Biochemist: This site on a bacterial TfoX N-terminal domain-containing protein mixes greasy methionines with positively charged lysines and arginines. How does a nanobody cover the former without leaving the latter short of polar partners?

The target sequence is MTHSEILADRIRQALAHLFSVKEQKMIGGHSFMVNGKLCVGVYGSGDMLLRCDPKETDELLTRKGARWAEMNGKPMAKGWVLISSEGLTSQKDFDDWIGVALDFNRKRSQ

The starting nanobody is QVQLQESGGGLVQAGGSLRLSCAASGNIDDTDGMGWYRQAPGKEREFVAAINEQGNTLYADSVKGRFTISRDNAKNTVYLQMNSLKPEDTAVYYCASLFADYWGQGTQVTVSS

The two are predicted to dock like this:
Amino acid sequence: MTHSEILADRIRQALAHLFSVKEQKMIGGHSFMVNGKLCVGVYGSGDMLLRCDPKETDELLTRKGARWAEMNGKPMAKGWVLISSEGLTSQKDFDDWIGVALDFNRKRSQ
Amino acid sequence: QVQLQESGGGLVQAGGSLRLSCAASGNIDDTDGMGWYRQAPGKEREFVAAINEQGNTLYADSVKGRFTISRDNAKNTVYLQMNSLKPEDTAVYYCASLFADYWGQGTQVTVSS
């Protein structure tokens, strides 16, 4: 399995308890939609793309493996973070990232 | 919720031009930008072009140099200018939010040889 397929499997398992999850292709990647809204995605060769609160982006970027998300080589606005494999190695770090994404997804759905 | 409505599709001869529009309404801050996808009969939906809230653009290789995406923030509308159209550009064109949270219903573009 590729790094991207392994990450997608981890995300799928982490979201398996939710009833309204859909997977779909997006620009350059594979997205997990929760309640019809992008929650997390697999981007590039195996980075996790995460939708988050713009106000929290600066702090999240200080975490291991986190960096600005980019479009066509240019940074995206606050509210987007890419997490490399180094930031997802521990189950605790992975679960923390999923929690950040789900918390923001909940706000967007309400 | 965001509503996306495409317009501007139609029949055009090869070498011709069309301009598609996508008007967004509702909670448009949720879109993060907008883009275009297309689906030809018997094929998978494919990415065409996108523009984010900062004005950064991205194009599929098959349309670079012929299609231009642009935005009118005052009208919450994104445009796709399609020049030098080819029969292989024939498809239903869908407007979507940048990461496909929301979709329009599609507009048909038919390019005759």

Structural biologist: Mutants let us explore that, although every structure and binding effect here comes from prediction, not experiment. Numbering is sequential along each chain, with no antibody scheme. Initially, binder D30, D32 and D101 pair with target K37, R51 and R108, respectively, while binder F99 nestles among target M26, L38, L49, M76 and W80.

Biochemist: Mutations are always in the binder, and each mutant is compared with the best so far, the parent sequence. What about N to F at position 52, L to I at 58 and L to A at 98?

Structural biologist: The combination is predicted to be neutral, so the parent sequence stays. F52 extends from target M71 to I27 and M76, but A98 gives up M71. The hydrophobic gains and losses may cancel.

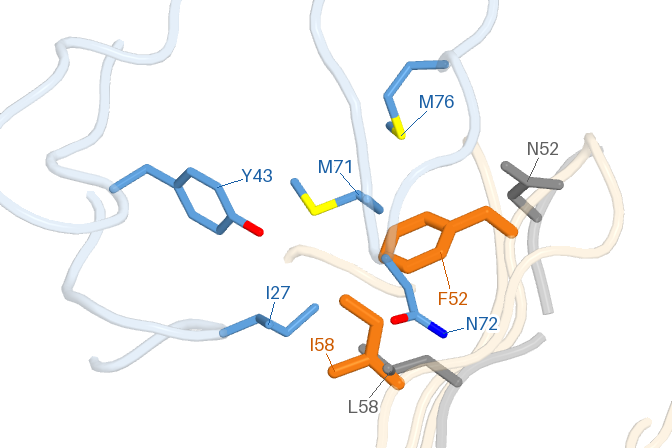
Positions 52 and 58 near target I27, M71 and M76, with old side chains gray, new ones orange and target residues blue. Only one of the repeated predictions is pictured each time, with dashes for its possible hydrogen bonds; the text goes by what most predictions agree on, which may be fewer bonds.

Biochemist: And D to S at position 30, L to K at 98 and F to L at 99?

Structural biologist: Computed binding goes down sharply, and the binder cannot be placed reliably. Plausibly, serine forfeits the salt bridge to target K37, lysine brings charge near target M71, and leucine underfills the pocket.

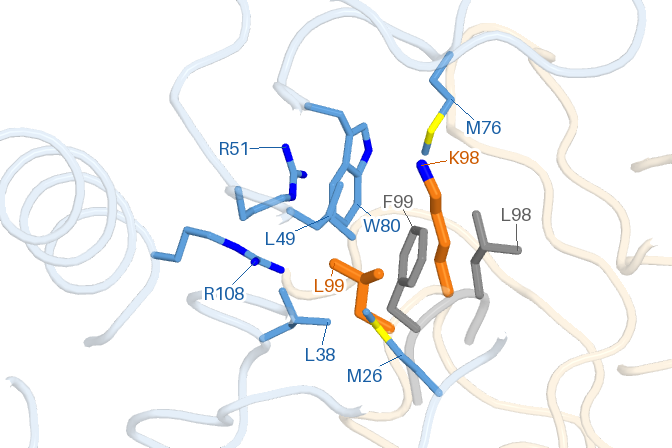
F to L at 99 and L to K at 98, with target M26, L38 and W80.

Biochemist: What of D to W at position 32, N to Y at 52 and F to Y at 99?

Structural biologist: They are predicted to weaken binding. The pose is uncertain, though tryptophan cannot reproduce the charge pairing of binder D32 with target R51.

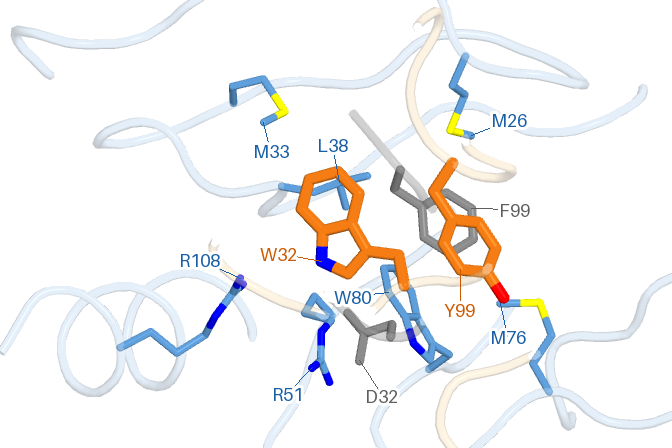
F to Y at 99 and D to W at 32, with target L38, R51 and W80.

Biochemist: Next, T to P at position 57, L to K at 58 and F to Y at 99?

Structural biologist: These are predicted to be strongly deleterious, with no trustworthy pose. Binder T57 hydrogen-bonds to target N72 through its backbone, which proline, rigid and lacking an amide hydrogen, might disturb.

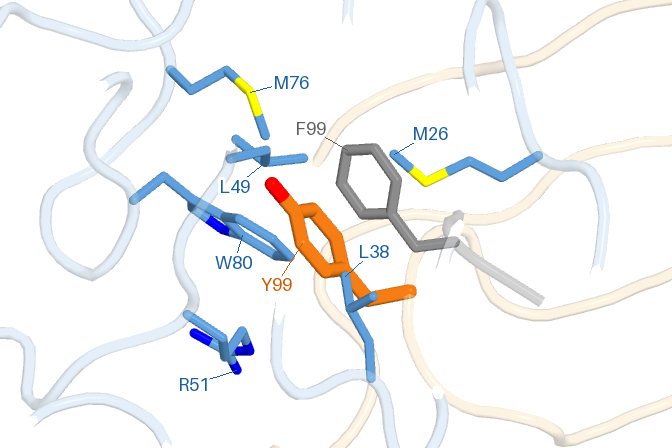
F to Y at 99, overlaid on the parent pose, near target M26, L38 and W80.

Biochemist: How about D to L at position 30, D to Y at 32 and I to V at 51?

Structural biologist: Computed binding goes down. No dependable pose emerges, but removing the acids facing target K37 and R51 is a reasonable suspect.

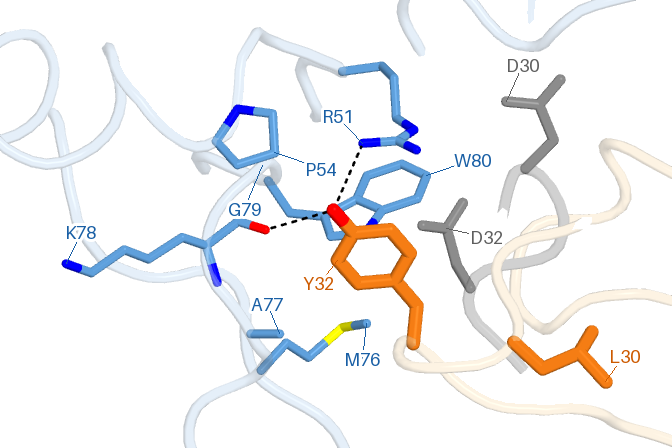
D to Y at 32 and D to L at 30, near target R51, K78 and W80.

Biochemist: And I to L at position 51, L to F at 58 and Y to W at 102?

Structural biologist: This mutant is predicted to weaken binding, and its placement is unclear. Binder Y102 hydrogen-bonds to target K37 in the parent sequence, while the other two only graze the target. Contacts don't settle the cause.

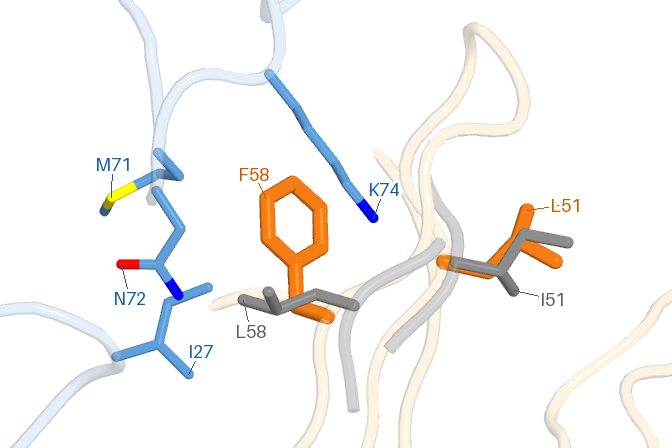
L to F at 58 and I to L at 51, near target I27, M71 and N72.

Biochemist: What happens with N to T at position 52, Q to L at 54 and A to D at 100?

Structural biologist: Computed binding goes up substantially, making this the parent sequence. Where alanine hardly touched the target, D100 lies against target K37 and bridges R51 and R108, while binder D101 loses its R108 pairing. T52 adds contact with target M76, and L54 keeps M76 and A77 but drops a hydrogen bond. An acid between two arginines is an appealing explanation, though no mutation is isolated.

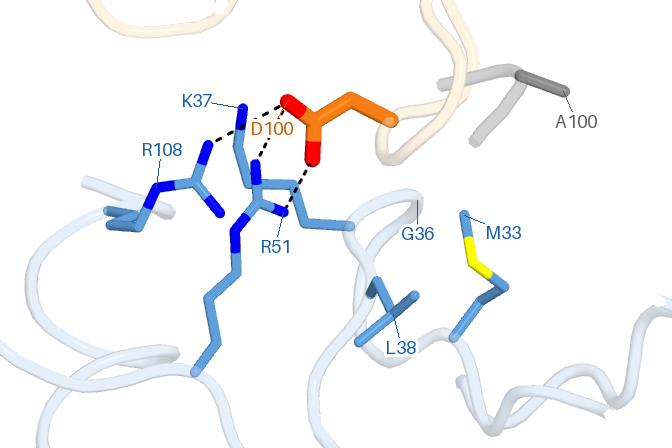
A to D at 100, with the old binder overlaid on the new pose, near target K37, R51 and R108.

Biochemist: From there, D to R at position 32, L to G at 54 and D to E at 100?

Structural biologist: Together they are predicted to be highly deleterious. E100 keeps both salt bridges, so the likelier costs are R32, which loses target R51 and W80 for the K78 backbone, and G54, which abandons target M76 and A77.

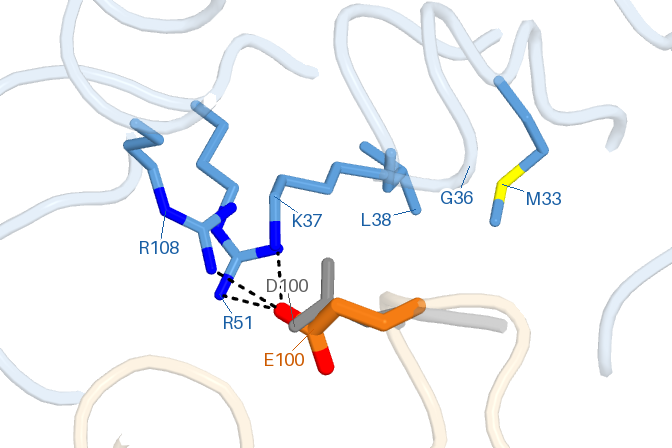
D to E at 100, near target K37, R51 and R108.

Biochemist: What about N to D at position 56, T to V at 57 and L to F at 98?

Structural biologist: Computed binding goes down steeply, with no credible pose. Binder N56 hydrogen-bonds to the backbone of target K74 and P75, and aspartate, unable to donate, may not substitute.

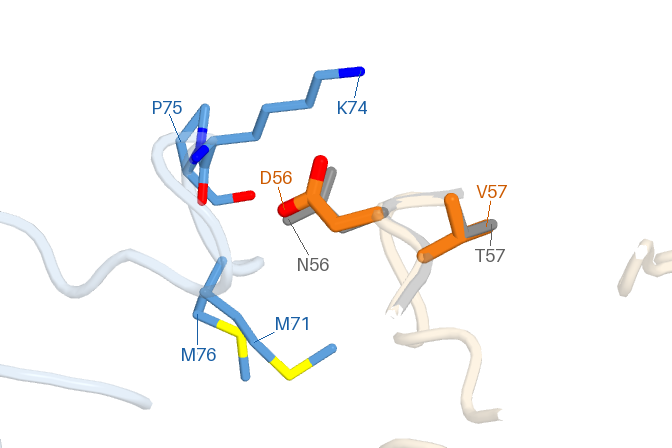
N to D at 56 and T to V at 57, overlaid on the parent pose, near target K74 and P75.

Biochemist: And D to E at position 32, F to A at 99 and D to T at 100?

Structural biologist: They are predicted to weaken binding. E32 and T100 form none of the parent sequence's salt bridges to target R51 and R108. A99 keeps its backbone hydrogen bond to target L38 but loses nonpolar contact with L38 and M76.

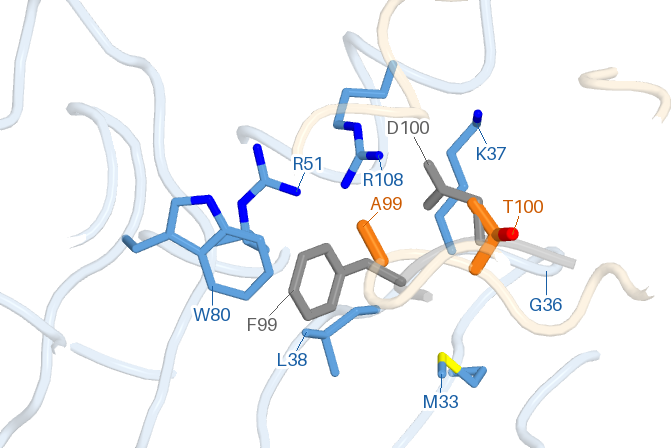
F to A at 99 and D to T at 100, near target L38, R51, W80 and R108.

Biochemist: Consider G to V at position 33, L to I at 98 and D to N at 101.

Structural biologist: That set is predicted to be beneficial and becomes the parent sequence. V33 reaches target M71, which glycine did not, and I98 meets target I27, while N101 loosens from target G36. Binder D29 now pairs with target R51 and R108, and binder T31 bonds to R51, as binder D30 loses its salt bridges. Better hydrophobic coverage may help, but so may this CDR1 rearrangement.

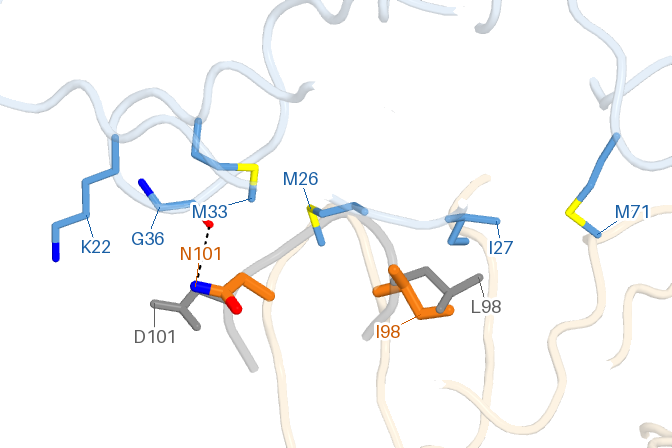
D to N at 101 and L to I at 98, near target I27, G36 and M71.

Biochemist: Then D to E at position 29, L to A at 58 and F to Y at 99?

Structural biologist: Computed binding goes down. E29 loses both arginine pairings, and binder V33 leaves target M71, although A58 still touches it. Y99 retains the ring's contacts, so these reveal no clear fault, but its hydroxyl may suit a greasy pocket poorly.

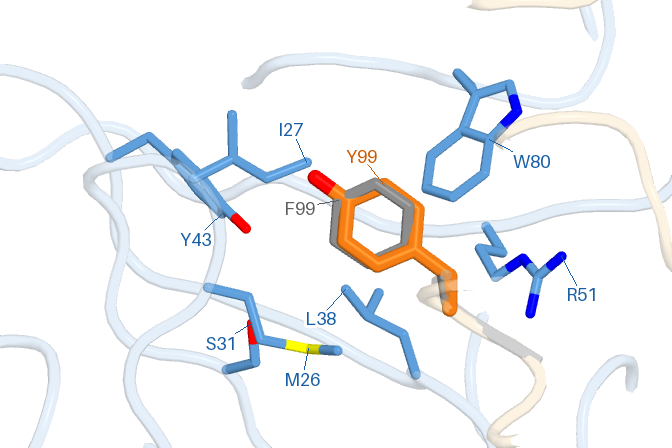
F to Y at 99, among target M26, I27, L38 and W80.

Biochemist: What of T to D at position 31, L to V at 58 and F to T at 99?

Structural biologist: These are predicted to weaken binding greatly. D31 gains a salt bridge to target R51 and V58 adds target I27, but T99 loses target M26 and I27. The new contacts apparently cannot make up for the missing ring.

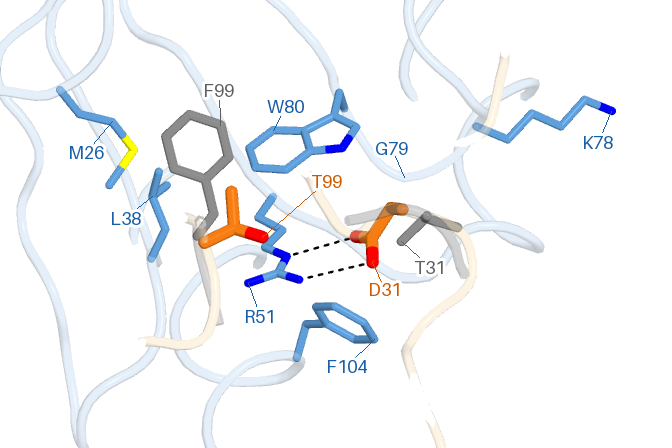
F to T at 99 and T to D at 31, near target M26, L38, R51 and W80.

Biochemist: And T to S at position 52, L to K at 58 and F to L at 99?

Structural biologist: The mutant is predicted to be severely deleterious, and its pose is unresolved. A charge beside target M71 and a smaller pocket residue are both plausible causes.

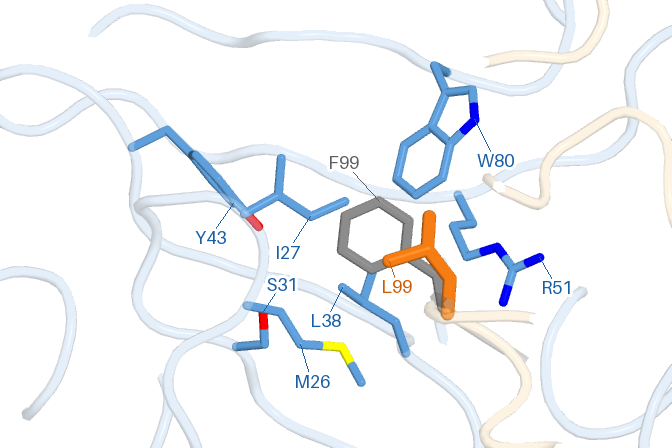
F to L at 99, among target M26, I27, L38 and W80.

Biochemist: How about T to R at position 31, D to V at 32 and I to E at 98?

Structural biologist: Computed binding goes down a long way. R31 loses the hydrogen bonds to target R51 and W80, V32 only brushes them, and binder D29 loses its salt bridges. E98 still meets target I27, probably a poor neighbor for a charge.

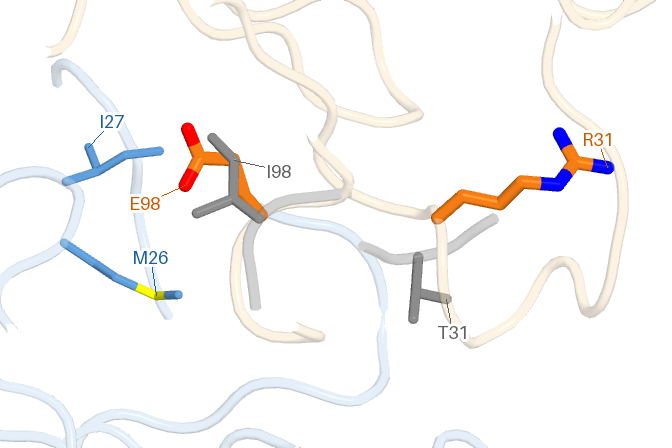
T to R at 31 and I to E at 98, with the old binder overlaid on the new pose, near target M26 and I27.

Biochemist: What about D to E at position 29, E to Q at 53 and L to I at 58?

Structural biologist: The predicted effect is neutral, leaving the parent sequence in place. E29 loses its salt bridges and Q53 leaves target A77. Perhaps compensating, I58 adds target I27 and N72, and binder D30 regains target K37.

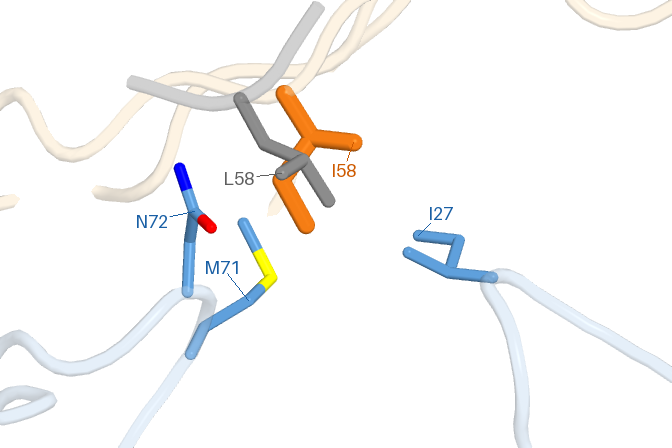
L to I at 58, near target I27, M71 and N72.

Biochemist: And T to I at position 57, D to W at 100 and Y to E at 102?

Structural biologist: They are predicted to weaken binding markedly. I57 preserves the backbone bond to target N72, but W100 trades both arginines for target M33, and E102 loses target K37. Binder D29 also loses its pairings, so poorer charge matching probably contributes.

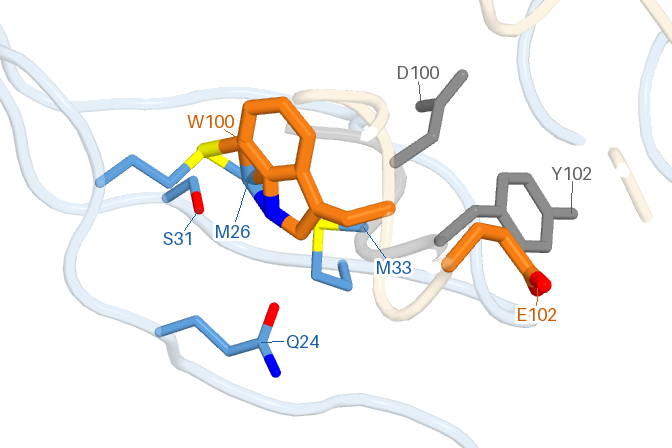
D to W at 100 and Y to E at 102, with the old binder overlaid on the new pose, near target Q24 and M33.

Biochemist: What of D to E at position 29, T to S at 52 and L to Q at 54?

Structural biologist: Computed binding is essentially unchanged, so the parent sequence stays. S52 loosens from target M71, and Q54 exchanges target M76 for a hydrogen bond to the A77 backbone. As E29 loses its salt bridges, binder D30 pairs with target K37 and R108, possibly covering the loss.

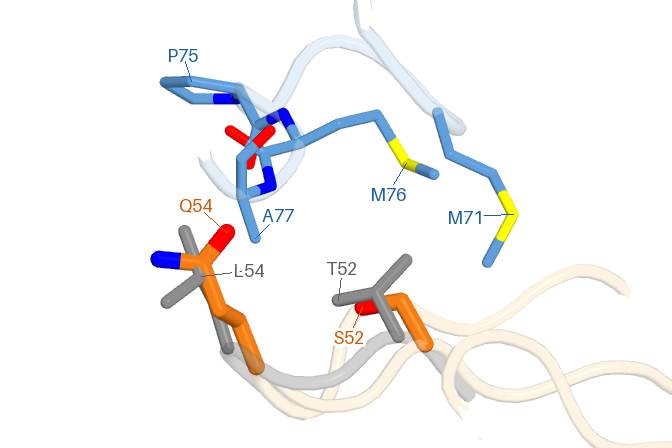
L to Q at 54 and T to S at 52, near target M71, M76 and A77.

Biochemist: Which design comes out best overall?

Structural biologist: The one carrying V33, T52, L54, I98, D100 and N101. Its modelled interface is confident, and it is predicted to bind far better than the starting nanobody.

Its sequence is QVQLQESGGGLVQAGGSLRLSCAASGNIDDTDVMGWYRQAPGKEREFVAAITELGNTLYADSVKGRFTISRDNAKNTVYLQMNSLKPEDTAVYYCASIFDNYWGQGTQVTVSS

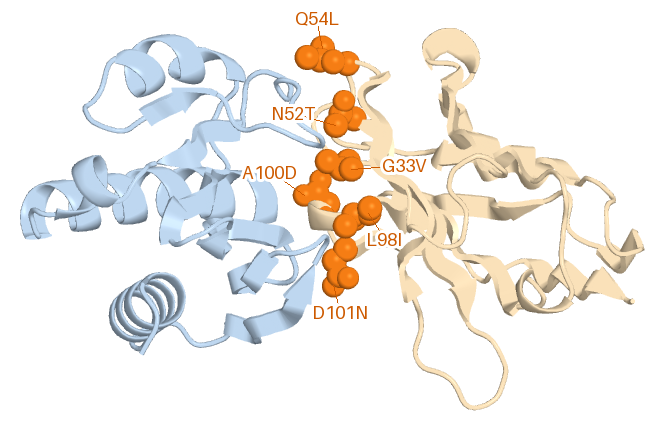
The final complex, with the target pale blue, the binder pale orange and the mutated side chains as orange spheres.

Biochemist: So what does this target want?

Structural biologist: The predictions favor phenylalanine at binder position 99, among target M26, I27, L38 and W80, and an acid at 100, between target R51 and R108. Every mutant replacing F99 or removing that acid fares worse, though always alongside other mutations. CDR1 supplies further acidic and polar partners, with D29 apparently replaceable when D30 takes a salt bridge.

They also favor modest, uncharged side chains at binder positions 33, 52, 54, 58 and 98 to cover target I27, M71, M76 and A77. Hydrogen bonds from binder N56 and the T57 backbone to the target's N72–P75 loop, and from binder Y102 to target K37, complete the interface. The predictions argue against charges at 58 or 98, proline at 57, and arginine at 31 or 32, facing an already positive surface.